# Editing a nanobody against a dinitrogenase iron-molybdenum cofactor biosynthesis protein

Target, a bacterial dinitrogenase iron-molybdenum cofactor biosynthesis protein or one domain of it: MKICITSQGNNLDSEIDPRFGRCKYFIFVDKDGLEFEAIQNPNVEARGGAGIQSGQLVAGREVEAVLTGNVGPNAFETLKAANIDVITGLSGTVKEAIARYKKGEFEVTQGPSVSSKFGLPS

Starting nanobody, numbered sequentially rather than by an antibody scheme: QVQLVESGGGLVQPRGSLRLSCAASGFTSRILVMSWYRQAPGKEREMVSTIFLRTGFKNYSDSVKGRFTISRDNAKNTVYLHMNSLKPEDTAVYYCNALLLPSLPWGQGTQVTVSS

Modelled complex:
Amino acid sequence: MKICITSQGNNLDSEIDPRFGRCKYFIFVDKDGLEFEAIQNPNVEARGGAGIQSGQLVAGREVEAVLTGNVGPNAFETLKAANIDVITGLSGTVKEAIARYKKGEFEVTQGPSVSSKFGLPS
Amino acid sequence: QVQLVESGGGLVQPRGSLRLSCAASGFTSRILVMSWYRQAPGKEREMVSTIFLRTGFKNYSDSVKGRFTISRDNAKNTVYLHMNSLKPEDTAVYYCNALLLPSLPWGQGTQVTVSS
């Protein structure tokens, strides 16, 4: 089972991208922490629906949790429909987020963390 | 396995209306989200509208908000896109897809052409 972290770059030393739907990269890490895959997000410049499209992309990869800064209402509903835990409020590096996840130092978000009205959808 | 079949496309005059259908067959009770996308020649596919089947929550892109309505018929496993006030810019192949873990099946598409 894997986790997904939103990232500004393609490696574990990269900074977390605070946006889910329009993040630059999705980093998928297996549960033993030995291997990762970085995928450039095709939805960064989507004309609407980035949160839904990115949620569908992540859901198709059988992850148990998404680690990110913020999640919009459409992204949250998509991930929730797929039974994927959403962990928000993270900053720093991808590596640091993975370490906190492995230690259980997080709370699963029960709702969206940003309104899409004044920002880009995610 | 889920199969999706779009229908209802065609040639329509500007400011006209059209209703598209996306009929789902197979193990449809596991579908979580259904969406309409469109792609004009030489352009990237874009989301048009989405419906969350469990809650009935609906979304629309800004370009179609107020003109298009998404709906479902639970008894028929069918999602509709009612398009009003059509413009030449709406000319595209319209696709539906479904979020069905672990897959994201797509239909074959239906052509909508709004004459200029």

The target site comprised two helical stretches, Ile52 to Gly60 and Pro73 to Ala82, beside a loop from Arg47 to Gly49. The binder's CDR3 lay mainly along the first stretch, CDR1 met the second, and CDR2 spanned both. All structures and binding outcomes here were computational estimates, and none was measured. Each trial edited the working design, the best binder so far, and was compared with it.

## CDR3 and its neighbours

Trial 1 was L104Q, at a CDR3 leucine that packed on target Gln56. The modelled interaction got weaker. No reliable pose emerged, so the cost of trading a nonpolar side chain for an amide could not be traced to particular contacts.

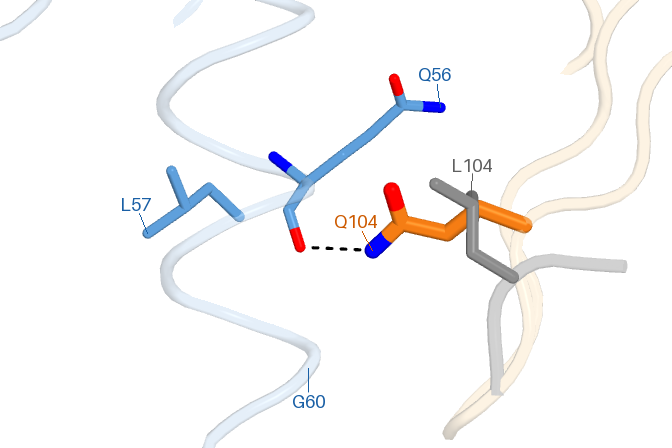
L104Q near target Gln56, Leu57 and Gly60, with the old side chain gray, the new one orange and target residues blue. Here and below, any dashes link polar atoms that lie close in one sampled model; only those that persist from model to model count as bonds in the text.

Trial 2, N97R/L99S, changed an asparagine that grazed target Gln56 and a leucine resting on target Gln56 and Ala59. The variant ranked far lower, and its placement was uncertain. Serine may have left too little packing surface, or arginine may have crowded the interface.

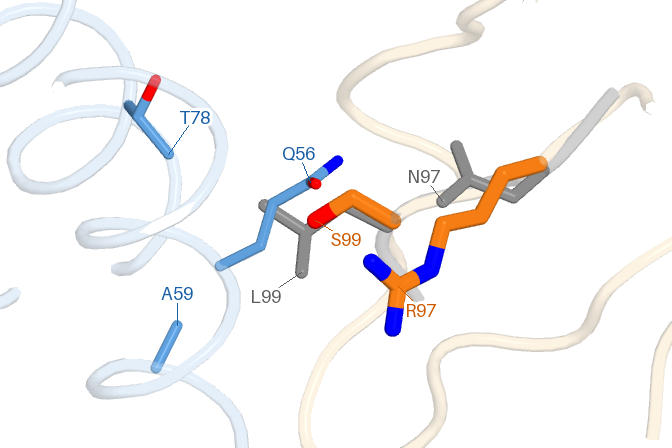
N97R/L99S laid onto the earlier pose, with target Gln56, Ala59 and Thr78.

Trial 3 combined V33I/L104Q. Val33 in CDR1 only brushed target Gln56, on which Leu104 packed. The predicted effect was positive, and the pair entered the working design. Ile33 packed on target Thr78, while Gln104 lay against target Gln56 and hydrogen-bonded to its backbone. Binder Phe52 also reached target Ile52, and binder Asn97 gained a hydrogen bond to target Gln56. Only V33I separated this variant from trial 1, so its extra carbon plausibly seated the binder well enough for those polar contacts to form.

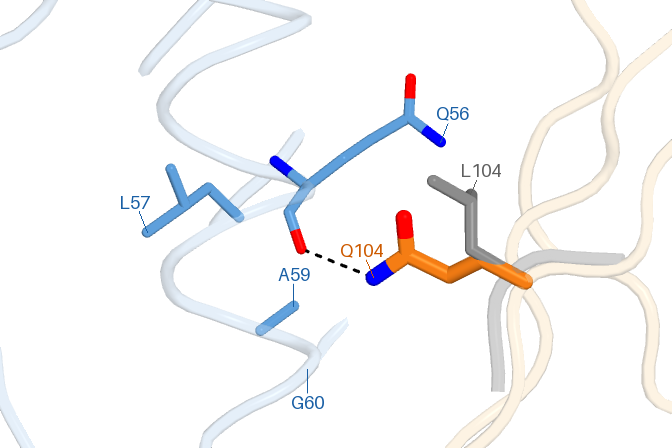
L104Q with target Gln56, Leu57, Ala59 and Gly60.

Trial 4 made P102Y, where the CDR3 proline lightly touched target Gly60 and Glu62. The modelled interaction became much weaker, with no dependable pose. Such slight contacts hardly explained the loss. Proline restricts the backbone and may have held the loop in shape.

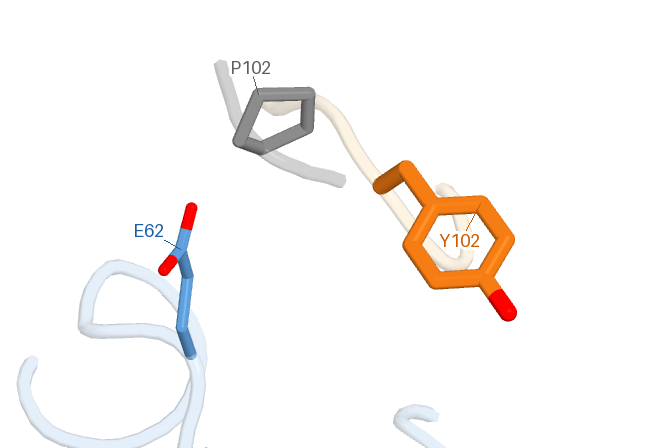
P102Y beside target Glu62.

Trial 5, R54K/P102R, replaced the same proline and a CDR2 arginine with no lasting target contact. It ranked far lower and could not be placed with confidence. Any attraction between Arg102 and target Glu62 was apparently insufficient. This again fit a structural role for proline, although R54K could have contributed.

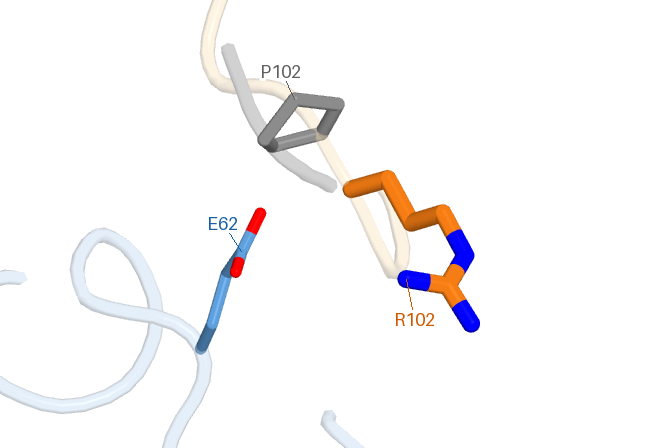
P102R beside target Glu62.

In trial 6, I33Q/L101F, the old isoleucine sat on target Thr78 and the leucine on target Ala59 and Ala82. The predicted effect was strongly negative, and the pose was unresolved. An amide may have been a poor substitute for hydrophobic packing, or a rigid ring may have fit badly against the alanines.

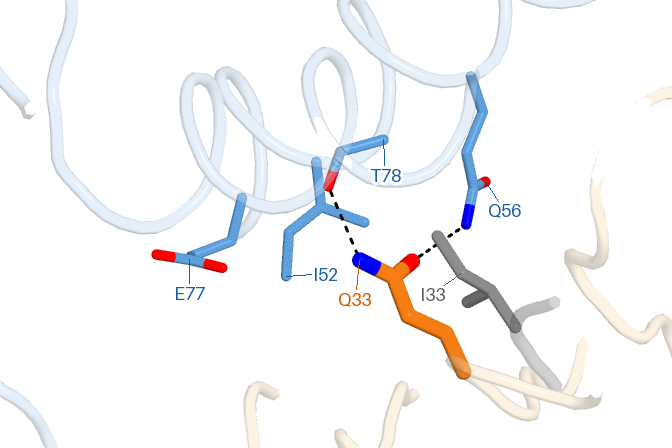
I33Q with target Ile52, Gln56, Glu77 and Thr78.

Trial 7 was F57P/L99N. Phe57 in CDR2 packed on target Glu77, and Leu99 on target Gln56 and Ala59. The modelled interaction weakened sharply, leaving no trustworthy pose. As in trial 2, position 99 had become polar, but proline could also have distorted CDR2.

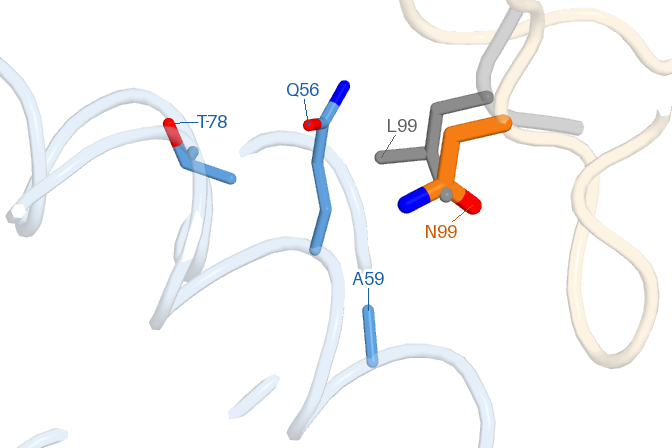
L99N with target Gln56, Ala59 and Thr78.

## CDR2 and CDR1 across the helices

Trial 8, T50W/F57M, replaced a threonine lying against target Ile52 and the phenylalanine on target Glu77. This variant ranked lower. Trp50 reached target Gly49, Ile52 and Asn74, and Met57 touched target Asn74 and Glu77. However, binder Asn59 lost its packing on target Ile52 and Asn74, suggesting that the new side chains had displaced a useful neighbour.

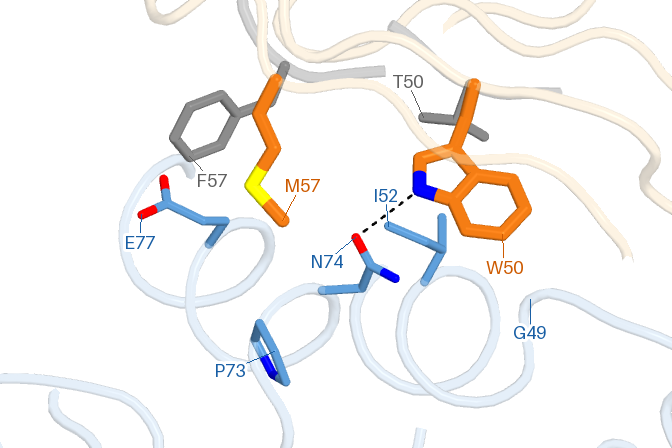
T50W/F57M with target Gly49, Ile52, Pro73, Asn74 and Glu77.

Trial 9 made L32P/F52Q. Leu32 rested on target Ala81, and Phe52 bridged target Ile52, Glu77 and Thr78. The predicted effect was strongly negative, with no clear binding arrangement. Losing the ring between the helices was one likely cause, and constraining CDR1 with proline was another.

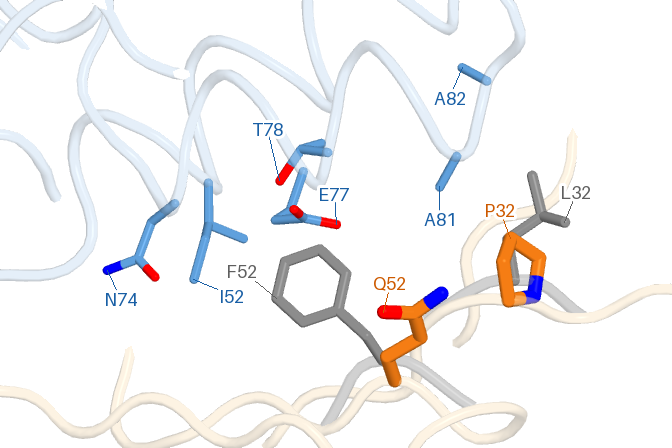
L32P/F52Q laid onto the earlier pose, with target Ile52, Asn74, Glu77, Thr78, Ala81 and Ala82.

Trial 10, I33R/N59T, altered the isoleucine on target Thr78 and the asparagine against target Ile52 and Asn74. The design ranked far lower and lacked a credible pose. Like glutamine earlier, arginine put a polar group where hydrophobic packing had been, though the shorter reach of Thr59 may also have mattered.

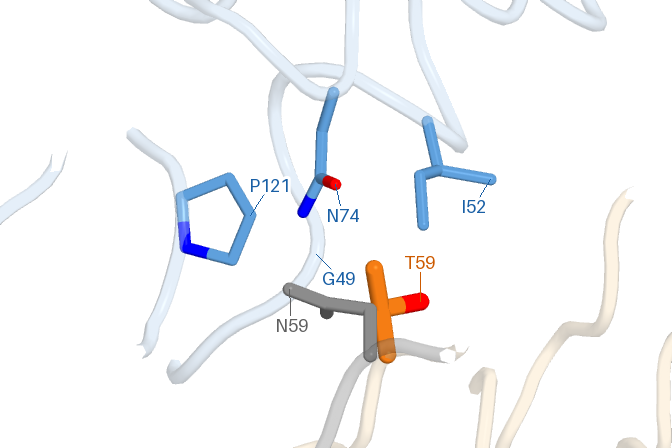
N59T with target Gly49, Ile52, Asn74 and Pro121.

Trial 11 was L32Y/N97K, at the leucine on target Ala81 and the asparagine hydrogen-bonded to target Gln56. The modelled interaction got weaker. Tyr32 still packed on the alanine, but Lys97 merely grazed the glutamine, which instead bonded to binder Ser35. Binder Arg54 approached the like-charged target Lys80, while binder Asn59 lost its packing on target Asn74 and binder Leu101 left target Ala59. Repulsion and looser packing probably outweighed the replacement bond.

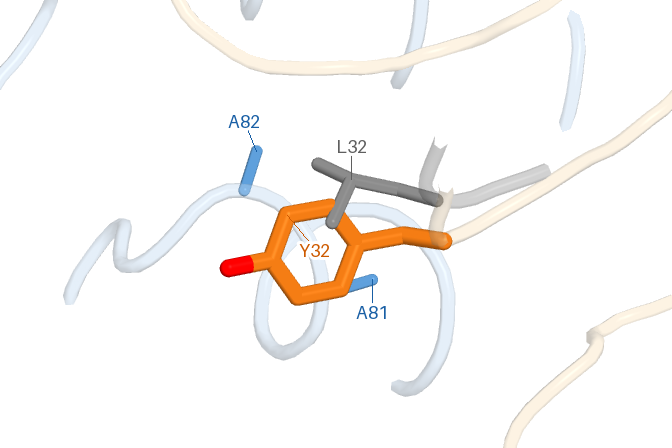
L32Y beside target Ala81 and Ala82.

Trial 12 made F52R alone, at the ring spanning target Ile52, Glu77 and Thr78. The variant ranked far lower, and no pose was convincing. This loss belonged to position 52 itself. Despite the nearby glutamate, the patch appeared to need a broad nonpolar face more than a positive charge.

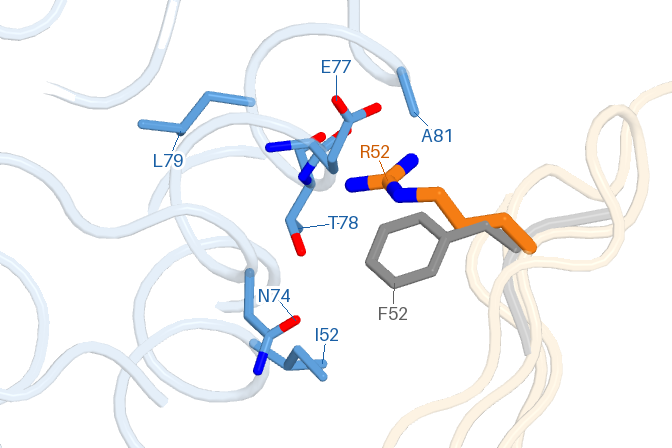
F52R laid onto the earlier pose, with target Ile52, Asn74, Glu77, Thr78, Leu79 and Ala81.

## The rim of CDR1 and CDR2

Trial 13, R30S, replaced a CDR1 arginine that had no consistent contact with the target. The modelled interaction got stronger, and the edit was kept. Ser30 made no stable contact either, so direct contacts did not explain the gain.

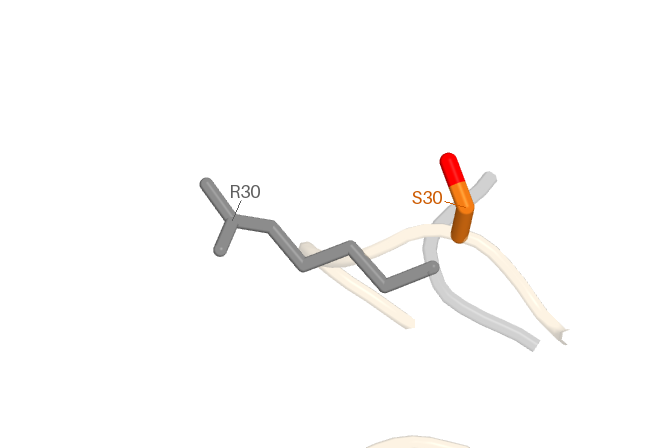
R30S, with no target residue near enough to be drawn.

Trial 14 paired F57K/K58L. Phe57 by then only skimmed target Asn74 and Glu77, and Lys58 had no steady partner. The variant ranked higher and became the working design. Lys57 packed on target Glu77, which gained a hydrogen bond from binder Thr55. Leu58 made no lasting contact, and binder Leu99 slipped off target Ala59. Moving a positive charge toward the glutamate may have helped, but neither edit was tested alone.

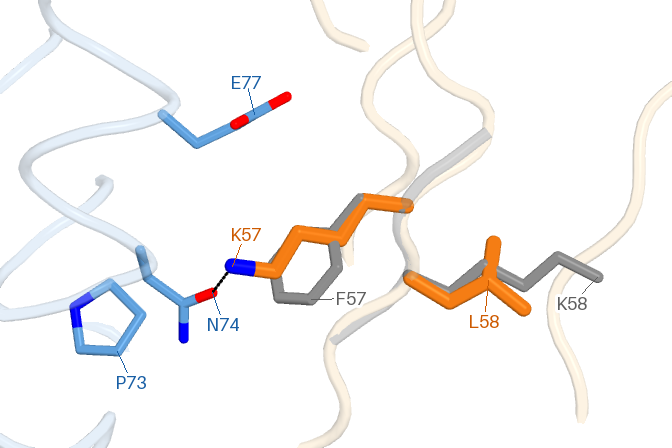
F57K/K58L with target Pro73, Asn74 and Glu77.

## CDR3 and CDR2 along the helices

Trial 15 was F52T/L101V, shortening the ring on target Ile52, Glu77 and Thr78 and the leucine on target Ala59 and Ala82. The predicted effect was strongly negative, and the pose was indeterminate. Either smaller side chain could have left a gap where the binder had bridged the helices.

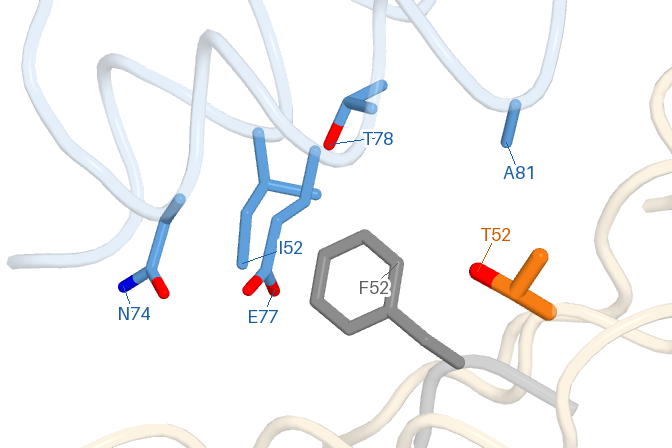
F52T with target Ile52, Asn74, Glu77, Thr78 and Ala81.

Trial 16, A98E/P102A, changed an alanine just touching target Gln56 and the proline just touching target Gly60. The modelled interaction became much weaker, and the binder shifted. Glu98 only grazed target Gln56, while Ala102 packed on it and binder Tyr37 bonded to it. Binder Ile33 and Leu99 reached target Ala81. Lost were the binder's Asn97 bond to target Gln56, Lys57 packing on target Glu77 and Leu101 packing on target Ala59. A loosened loop would fit all the substitutions at 102, though the added charge could also have moved the binder.

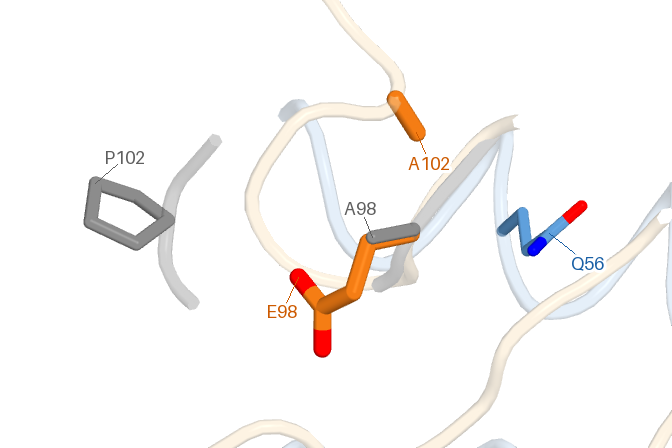
A98E/P102A near target Gln56, with the old binder laid onto the new pose.

Trial 17 made L58T/L101R. Leu58 had no regular target contact, and Leu101 packed on target Ala59 and Ala82. The design ranked far lower. Thr58 likewise found no partner. Arg101 hydrogen-bonded to the backbone of target Val63 and Ala82 and packed on target Ala82 and Ile84. Binder Leu99 moved from target Gln56 to Ala59, and target Gln56 exchanged a bond with binder Gln104 for one with binder Tyr37. Binder Met47 also left target Ile52. The arginine's reach may have come at the expense of the central fit.

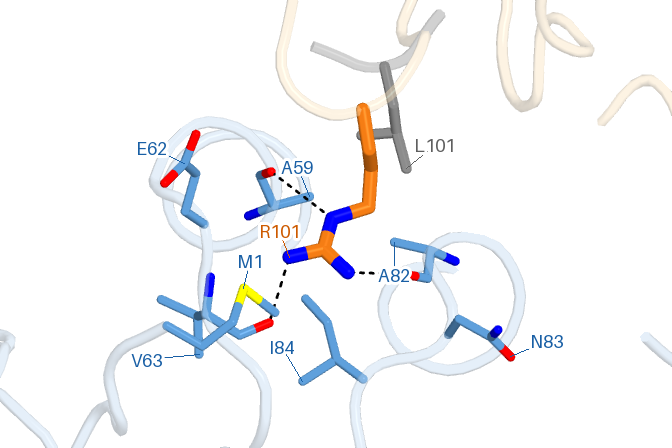
L101R with target Met1, Ala59, Glu62, Val63, Ala82, Asn83 and Ile84.

## What this target wants from a binder

The best design came from trial 14 and carried R30S/V33I/F57K/K58L/L104Q. It ranked far higher than the start, with a confidently predicted interface.

Final sequence: QVQLVESGGGLVQPRGSLRLSCAASGFTSSILIMSWYRQAPGKEREMVSTIFLRTGKLNYSDSVKGRFTISRDNAKNTVYLHMNSLKPEDTAVYYCNALLLPSQPWGQGTQVTVSS

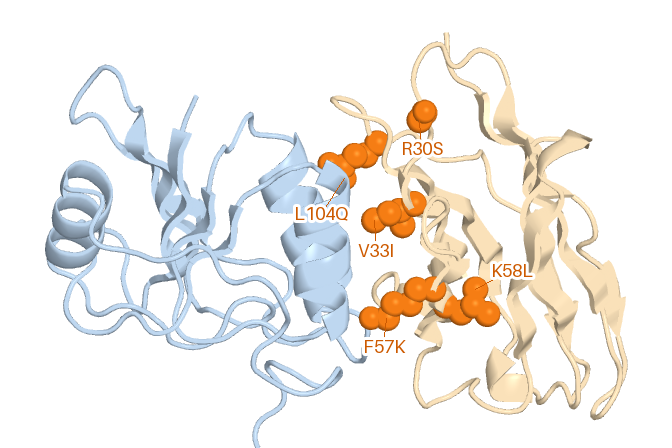
The final complex, with the target pale blue, the binder pale orange and side chains that differ from the start as orange spheres.

The predictions favored hydrophobic side chains fitted closely to the two helices. Binder Phe52 covered target Ile52, Glu77 and Thr78, and binder Ile33 met target Thr78. The binder's leucines at 32, 99 and 101 lay on target Ala81, Gln56 and the Ala59/Ala82 pair, respectively. In the framework, binder Tyr37 and Met47 packed on target Gln53, and binder Glu46 formed a salt bridge with target Arg47, though none of these was edited.

Around that core, the models favored neutral hydrogen-bonding groups: binder Asn97 and Gln104 for target Gln56, Asn59 for target Asn74, and Thr55 for target Glu77. Gln104 was part of a gain only alongside Ile33. The preferred binder also had lysine at 57 beside the glutamate, a compact threonine at 50, serine at 30 and proline at 102.

The clearest things to avoid, each tested alone, were arginine in place of binder Phe52 and tyrosine in place of Pro102. Paired edits also argued, less directly, against polar residues at binder positions 33 and 99, long basic ones at 97, and replacing Leu101. New contacts did not improve predicted binding in the variants where established packing gave way.